# Substitutions in a minibinder against ribosomal protein bS6

The target is small ribosomal subunit protein bS6 from Falsigemmobacter.

Target sequence: MPLYEHVLIARQDLSTAQAEGLIEHFTAVISDNGGKVVASEYWGVKTMAYKINKNRKGHYAFLRTDAPAAAVQEMERLARLHDDMMRVLSIKVEKHEDGPSVQMQKRDERGDRDGAPRGDRGDRGGFDRRERR

Starting binder sequence: GEKEFEINVKGKTFFVKVEDDEILFTMPNGRKVYMFESEAEKDNFALLAEYIGGDEDVAEEFDEKVRKRLKELQ

Predicted complex (target, then binder):
């Protein structure tokens, strides 16, 4: 079974609950098409590095899947048609990492610090390097 | 046959190899990932460079160069 990682970006003005509902929706799409989502993560609202739509932010979600190519292609097709979805990236990988992604680990370790996009933090794994700090 | 090229952006080297209906990317850190050729949309290569390579500075230029080289290979 091929292995994939996916980054899903939904429009900023959704609630966290709505964004997490999209994760559930696309998990079901993978399952209905012969695949399995083996891990899913919600990364929160992040600034997009390429500044799609003029410095837009989005709800970032991450999936690790074991799925046939057809299931991934169907998920991408439906994501492109979905009014709340801005971007989907799918890559095939040779193996899945165990445990939470680096992006998720850094989110949990920091807690919900006020001023996360600023302050005098030195290194920011998983965050946009374009922040002034 | 197979088609391949390298891209250099801000001193970083990426290898690109087109295989059947997939594109293999070897990032500067050596990580190998595959993307469906049919799903190569605008800005997907930029997101790939940011997400997998951790190189936000190169994302837009990477996208432009990859698309130009793929077009030349058709």
């Amino acid at each position: 079974m091929p292995l994939y990682e996916h980054v899903l970006i939904a429009r900023q003005d959704l609630s966290t609950a709505q964004a997490e509902g999209l994760i559930e929706h696309f998990t079901a799409v993978i399952s209905d098409n012969g695949g399995k989502v083996v891990a899913s993560e919600y990364w929160g609202v992040k600034t997009m590095a390429y500044k799609i739509n003029k410095n837009r932010k989005g709800h970032y979600a991450f999936l690790r899947t074991d799925a046939p190519a057809a299931a991934v292609q169907e998920m991408e097709r439906l994501a492109r048609l979905h009014d709340d979805m801005m971007r989907v990236l799918s890559i095939k990988v040779e193996k899945h990492e165990d445990g939470p992604s680096v992006q998720m680990q850094k989110r949990d370790e920091r807690g919900d610090r006020d001023g996360a996009p600023r302050g005098d933090r030195g290194d920011r794994g998983g965050f946009d390097r374009r922040e002034r700090r | 046959g197979e088609k391949e090229f390298e891209i250099n952006v801000k001193g970083k080297t990426f290898f690109v190899k087109v295989e059947d209906d997939e594109i293999l990317f070897t990032m500067p850190n050596g990580r190998k990932v595959y993307m469906f050729e049919s799903e190569a949309e605008k800005d997907n290569f930029a997101l790939l460079a940011e997400y997998i390579g951790g190189d936000e500075d190169v994302a837009e230029e990477f996208d432009e160069k990859v698309r130009k080289r793929l077009k030349e290979l058709q």

Nothing here is measured: all structures and effects on binding are model predictions.

## R31K and V33A

All told, the R31K/V33A variant is predicted to bind much like the starting design, which remains the parent. In binder strand 4, Lys31 keeps the salt bridge that arginine makes with target Glu5, and Ala33, like valine, touches target Ile91. Preserving both contacts probably explains the tolerance.

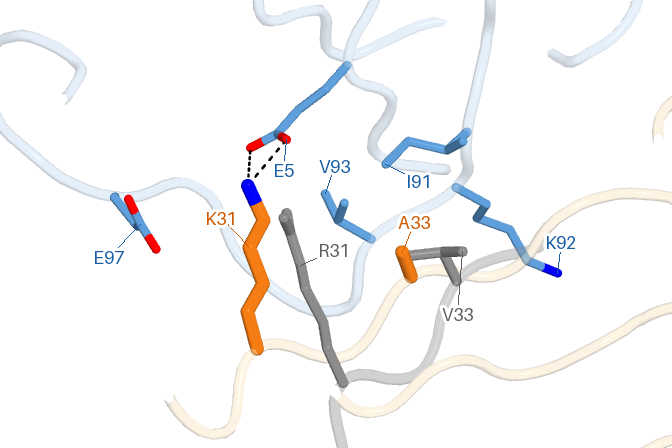
R31K and V33A near target Glu5 and Ile91, with old side chains gray, new ones orange and target residues blue. Only one of the repeated predictions is pictured each time, with dashes for its possible hydrogen bonds; a bond that most other predictions lack is treated as absent in the text.

## K42E

K42E: no predicted change in binding, so the parent stays. Binder loop residue Lys42 has a backbone hydrogen bond with target Arg87, whereas Glu42 only grazes it. New contacts elsewhere, including a salt bridge from binder Arg31 to target Glu97, may compensate.

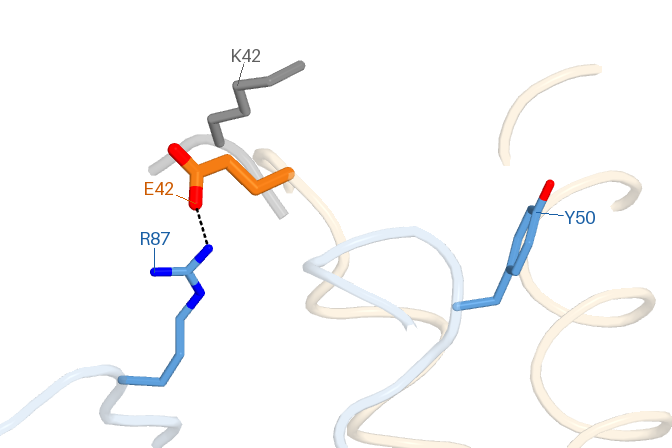
K42E beside target Tyr50 and Arg87.

## L47F

With L47F included, the binder is expected to underperform the parent. Leu47, in binder helix 1, rests against target Ile9, Arg87 and Leu89. Phenylalanine keeps these and adds target Val7, Ile52 and Val88. The extra contacts do not explain the loss, though the rigid ring may fit this largely nonpolar patch less well. Leucine is retained.

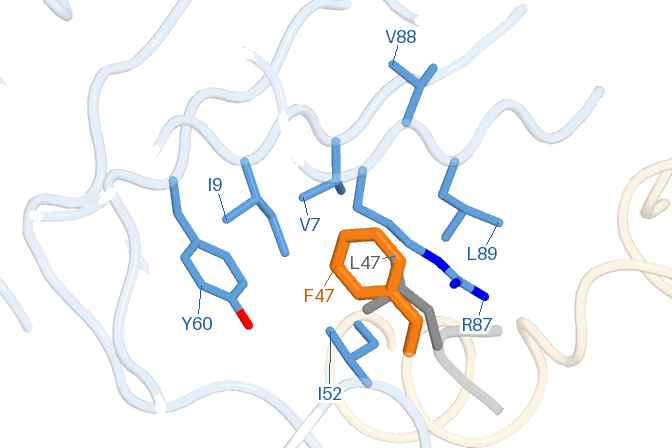
L47F among target Val7, Ile9, Ile52, Arg87, Val88 and Leu89.

## K32R and L48M

Together, K32R and L48M are predicted to benefit binding, and this variant becomes the parent. Binder Lys32 has no consistent partner, but Arg32 lies along target Glu94 and forms a salt bridge with it. Binder Met48 settles against target Ile91, which leucine only brushes. The longer reach of either side chain could be responsible.

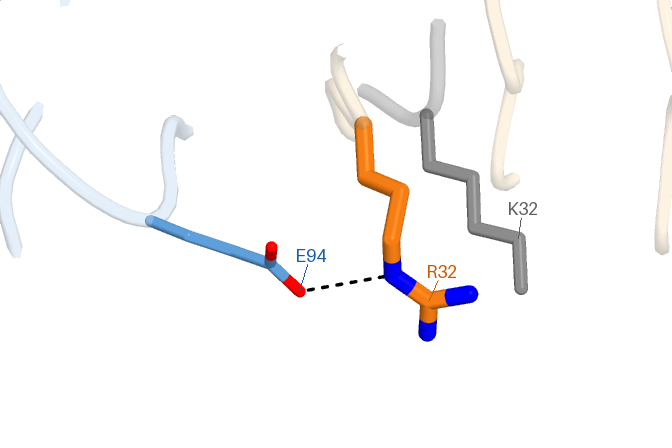
K32R beside target Glu94.

## N29S and Y34W

One would expect the N29S/Y34W variant to bind more tightly than the parent, and both substitutions carry forward. Binder position 29 makes no lasting target contact in either form. Binder Trp34 preserves the backbone pairing and packing with target Lys92, and trades tyrosine's hydrogen bond to target Glu94 for packing. The broader ring plausibly helps, but it is not tested alone.

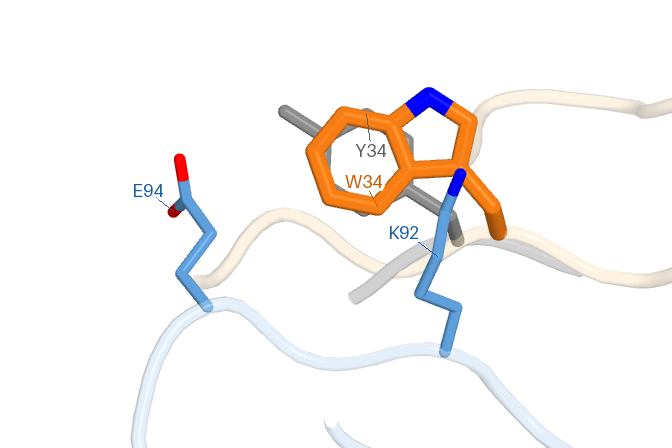
Y34W beside target Lys92 and Glu94.

## Y51H

Overall, the Y51H variant binds more weakly in the model and is dropped. Tyr51, in binder helix 1, spans target Trp43, Lys46, Tyr60 and Gln103, while histidine reaches only Trp43 and Val7. The smaller, more polar ring seems unable to cover this partly aromatic surface.

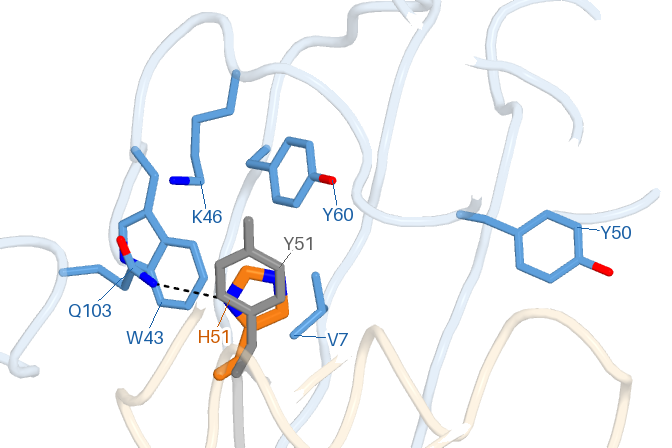
Y51H among target Val7, Trp43, Lys46, Tyr60 and Gln103.

## E22Q

E22Q: a worse predicted binder, leaving the parent in place. Glu22, in binder strand 3, forms a salt bridge with target Lys92, which glutamine scarcely contacts. Because the two side chains are similar in size, the negative charge is probably what matters.

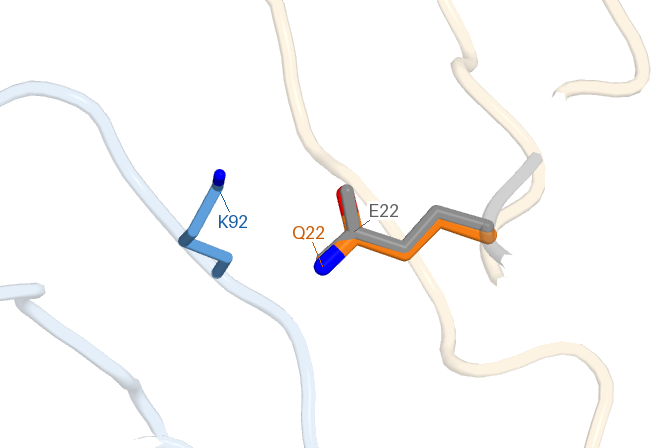
E22Q beside target Lys92.

## E22Q and I52R

Carrying E22Q and I52R, the binder is predicted to fall far short of the parent. The bridge to target Lys92 is again lost. Binder Arg52 forms salt bridges with target Glu5 and Glu97 but gives up isoleucine's contact with target Ile91. The drop exceeds that of E22Q alone, suggesting that the new ion pairs cannot replace nonpolar packing. Neither substitution is kept.

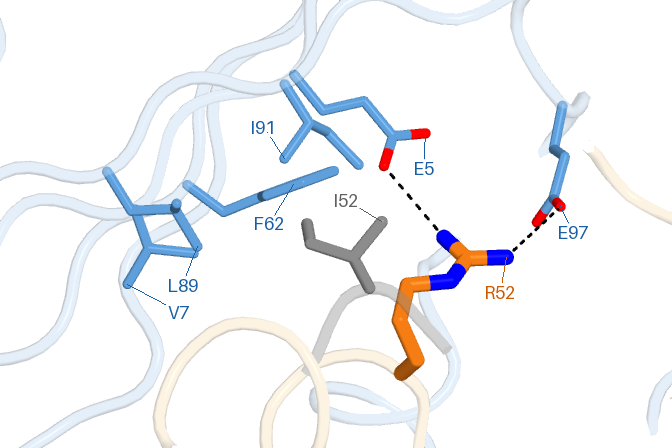
I52R near target Glu5, Ile91 and Glu97.

## E22P and E60D

The E22P/E60D pair is computed to be highly detrimental to binding and is discarded. In the parent, binder Glu22 pairs with target Lys92, and binder Glu60 lies against target Tyr50. The variant cannot be placed reliably, so its contacts are unknown. Proline removes the charge and may distort strand 3, although the shorter Asp60 could also contribute.

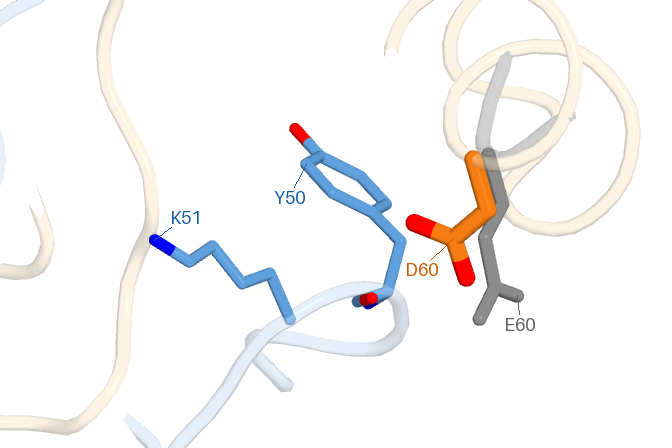
E60D near target Tyr50 and Lys51, with the variant overlaid on the parent's pose.

## E60L

One would expect the E60L variant to bind more weakly, so glutamate stays. At this position in binder helix 2, both side chains lie against target Tyr50, and the contacts offer no clear explanation.

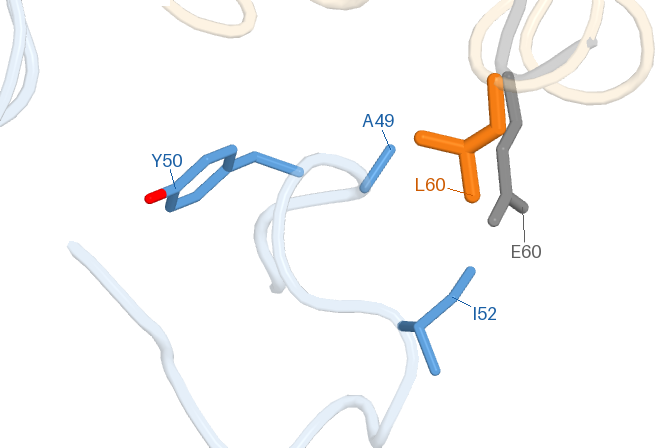
E60L near target Ala49, Tyr50 and Ile52.

## R32L and V33A

All told, the R32L/V33A variant is predicted to bind far more weakly and is rejected. Binder Leu32 largely loses arginine's contact with target Glu94, and binder Ala33 only skims target Ile91. The earlier tolerance of V33A points toward R32L, but that was in a different parent, and the two losses may compound.

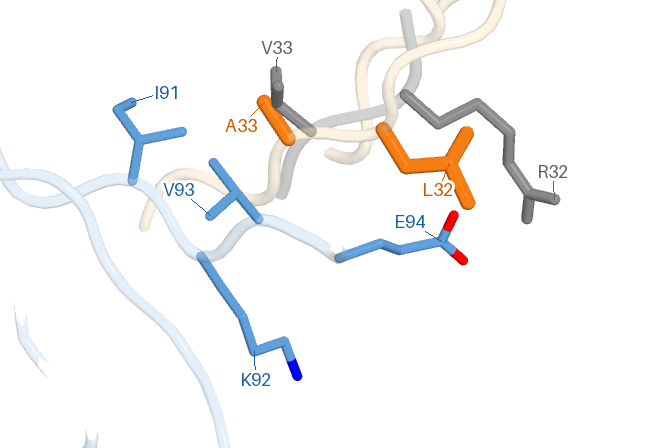
R32L and V33A along target Ile91, Lys92, Val93 and Glu94.

## E22K and E60F

E22K with E60F: a far worse binder in the model, and not adopted. Binder Lys22 loses the bridge to target Lys92, which it would tend to repel. Binder Phe60 touches target Ala49 as well as Tyr50. The binder also shifts, and its Tyr51 leaves target Tyr60 and Gln103. Either substitution could contribute.

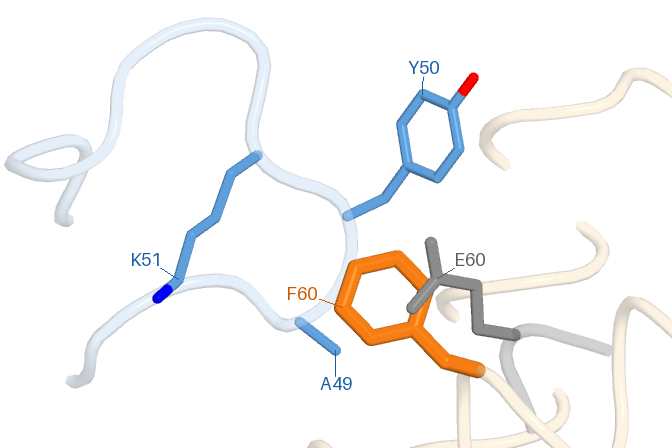
E60F near target Ala49, Tyr50 and Lys51.

## A46I and L47V

With A46I and L47V included, the binder is expected to trail the parent, which stays. Binder Ile46 adds target Ala49 to alanine's contact with Tyr50. Binder Val47 keeps target Leu89 but exchanges Ile9 and Tyr50 for Val7 and Arg87. Binder Tyr51 meanwhile loses target Trp43 and Tyr60, perhaps because two β-branched residues sit poorly in helix 1.

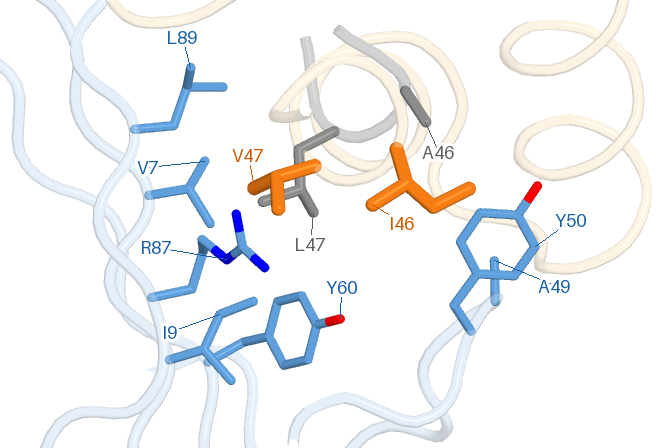
A46I and L47V among target Val7, Ile9, Ala49, Tyr50, Arg87 and Leu89.

## R31E and M48N

R31E plus M48N is predicted to be severely detrimental to binding; neither is kept. No dependable bound arrangement emerges. Binder Glu31 would face a like charge at target Glu5, arginine's former partner, and binder Asn48 would put a polar group where methionine meets target Ile91. Both are plausible causes.

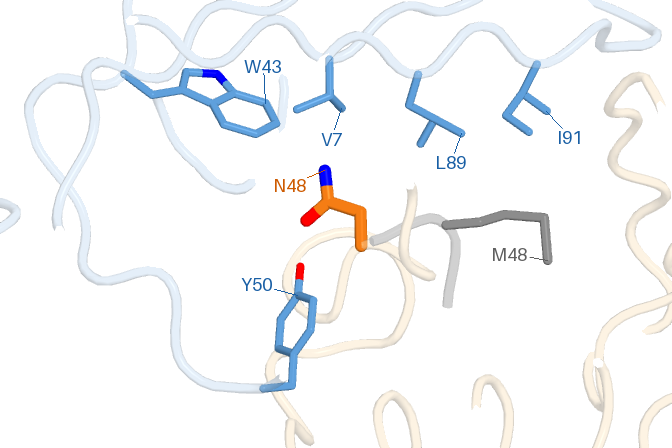
M48N near target Leu89 and Ile91, with the variant overlaid on the parent's pose.

## F36N and E60I

One would expect the F36N/E60I variant to bind less tightly, and the parent stands. Binder Phe36 contacts target Tyr4, Ala69, Val72 and Gln73, whereas the small, polar asparagine holds none of them. Binder Ile60 loses glutamate's contact with target Tyr50 and only grazes Ala49. Lost packing at either site may account for the result.

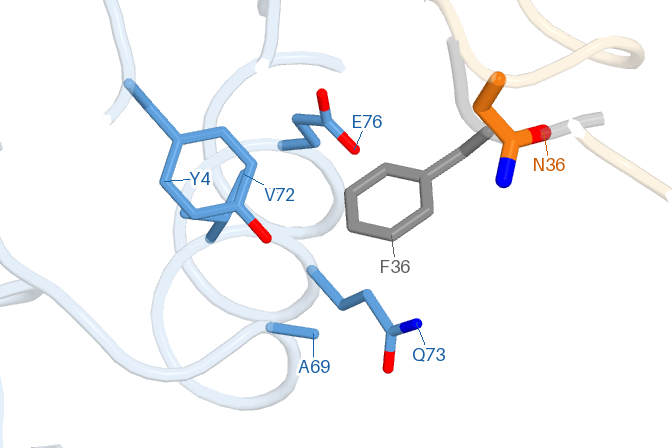
F36N near target Tyr4, Ala69, Val72 and Gln73.

## E39L

Overall, the E39L variant is predicted to bind more strongly, and it becomes the parent. Binder loop residue Glu39 sits close to the similarly charged target Glu76. Leucine instead nestles against target Glu76 and Ser90, probably relieving repulsion while adding packing.

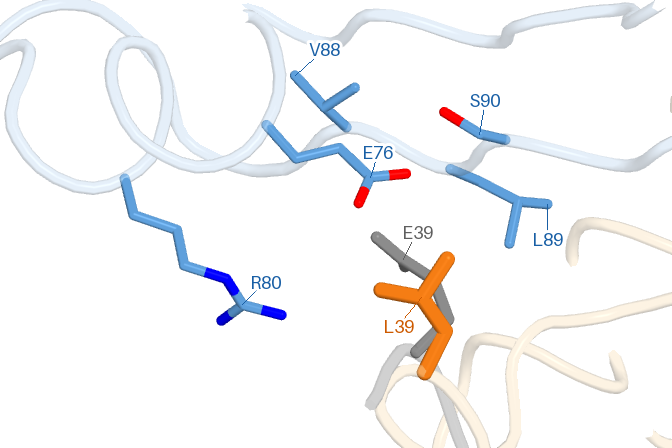
E39L near target Glu76, Arg80 and Ser90.

## D43N and L47W

D43N with L47W: a much poorer predicted binder, and not retained. Binder Asn43 adds a hydrogen bond to aspartate's contact with target Tyr50. Binder Trp47 meets target Val7 and Leu89 in place of Ile9 and Arg87. The binder moves, and its Asn44 loses a hydrogen bond to target Arg87. As with L47F, the ring may fit poorly, though D43N could share responsibility.

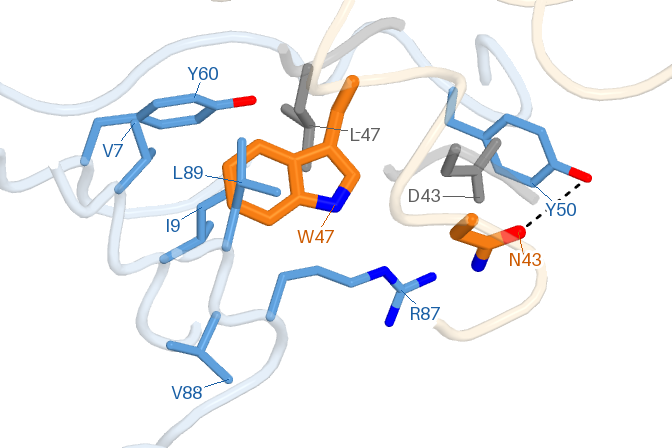
D43N and L47W among target Val7, Ile9, Tyr50, Arg87 and Leu89.

## D63I and E64Q

With D63I and E64Q present, the binder is expected to lag far behind the parent, so neither is kept. These helix 2 positions lack persistent target contacts before and after. Nevertheless, the binder repositions, and its Leu39 leaves target Glu76 and Ser90. The cause may be indirect, such as altered helix packing or the loss of two negative charges.

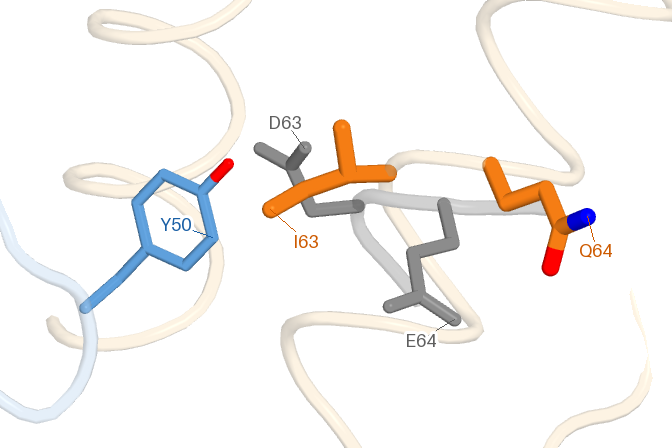
D63I and E64Q with target Tyr50.

## Final design and target preferences

The best design carries N29S, K32R, Y34W, E39L and L48M. It has a confidently modelled interface and is predicted to bind far better than the starting design.

Final binder sequence: GEKEFEINVKGKTFFVKVEDDEILFTMPSGRRVWMFESLAEKDNFALMAEYIGGDEDVAEEFDEKVRKRLKELQ

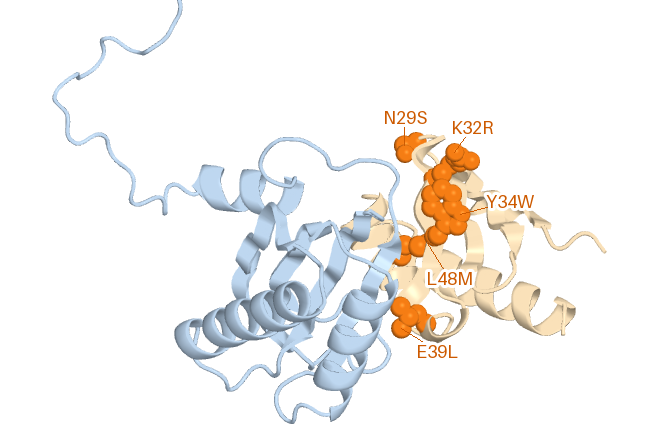
The final complex, with the target pale blue, the binder pale orange and side chains that differ from the start as orange spheres.

The predictions favor a binder whose strand 4 pairs with the backbone of target Lys92, with aromatic residues at binder positions 34 and 36 covering target Lys92, Glu94 and Tyr4. In helix 1, they favor leucine at 47 against target Ile9 and Arg87, nonpolar side chains at 48 and 52 against target Ile91, and tyrosine at 51 across target Trp43 and Tyr60.

Around this core, complementary charges are preferred: an acid at binder position 22 for target Lys92, a base at 31 for target Glu5, and arginine at 32 for target Glu94. Near target Glu76, leucine at binder position 39 fares better than glutamate.

The predictions disfavor removing the charge at 22, changing the size of Leu47, shrinking Tyr51 and replacing Glu60. Variants with paired substitutions also caution against polar residues at binder positions 36, 48 and 52, and against replacing Asp63 and Glu64 together. Added contacts or salt bridges do not by themselves improve predicted binding.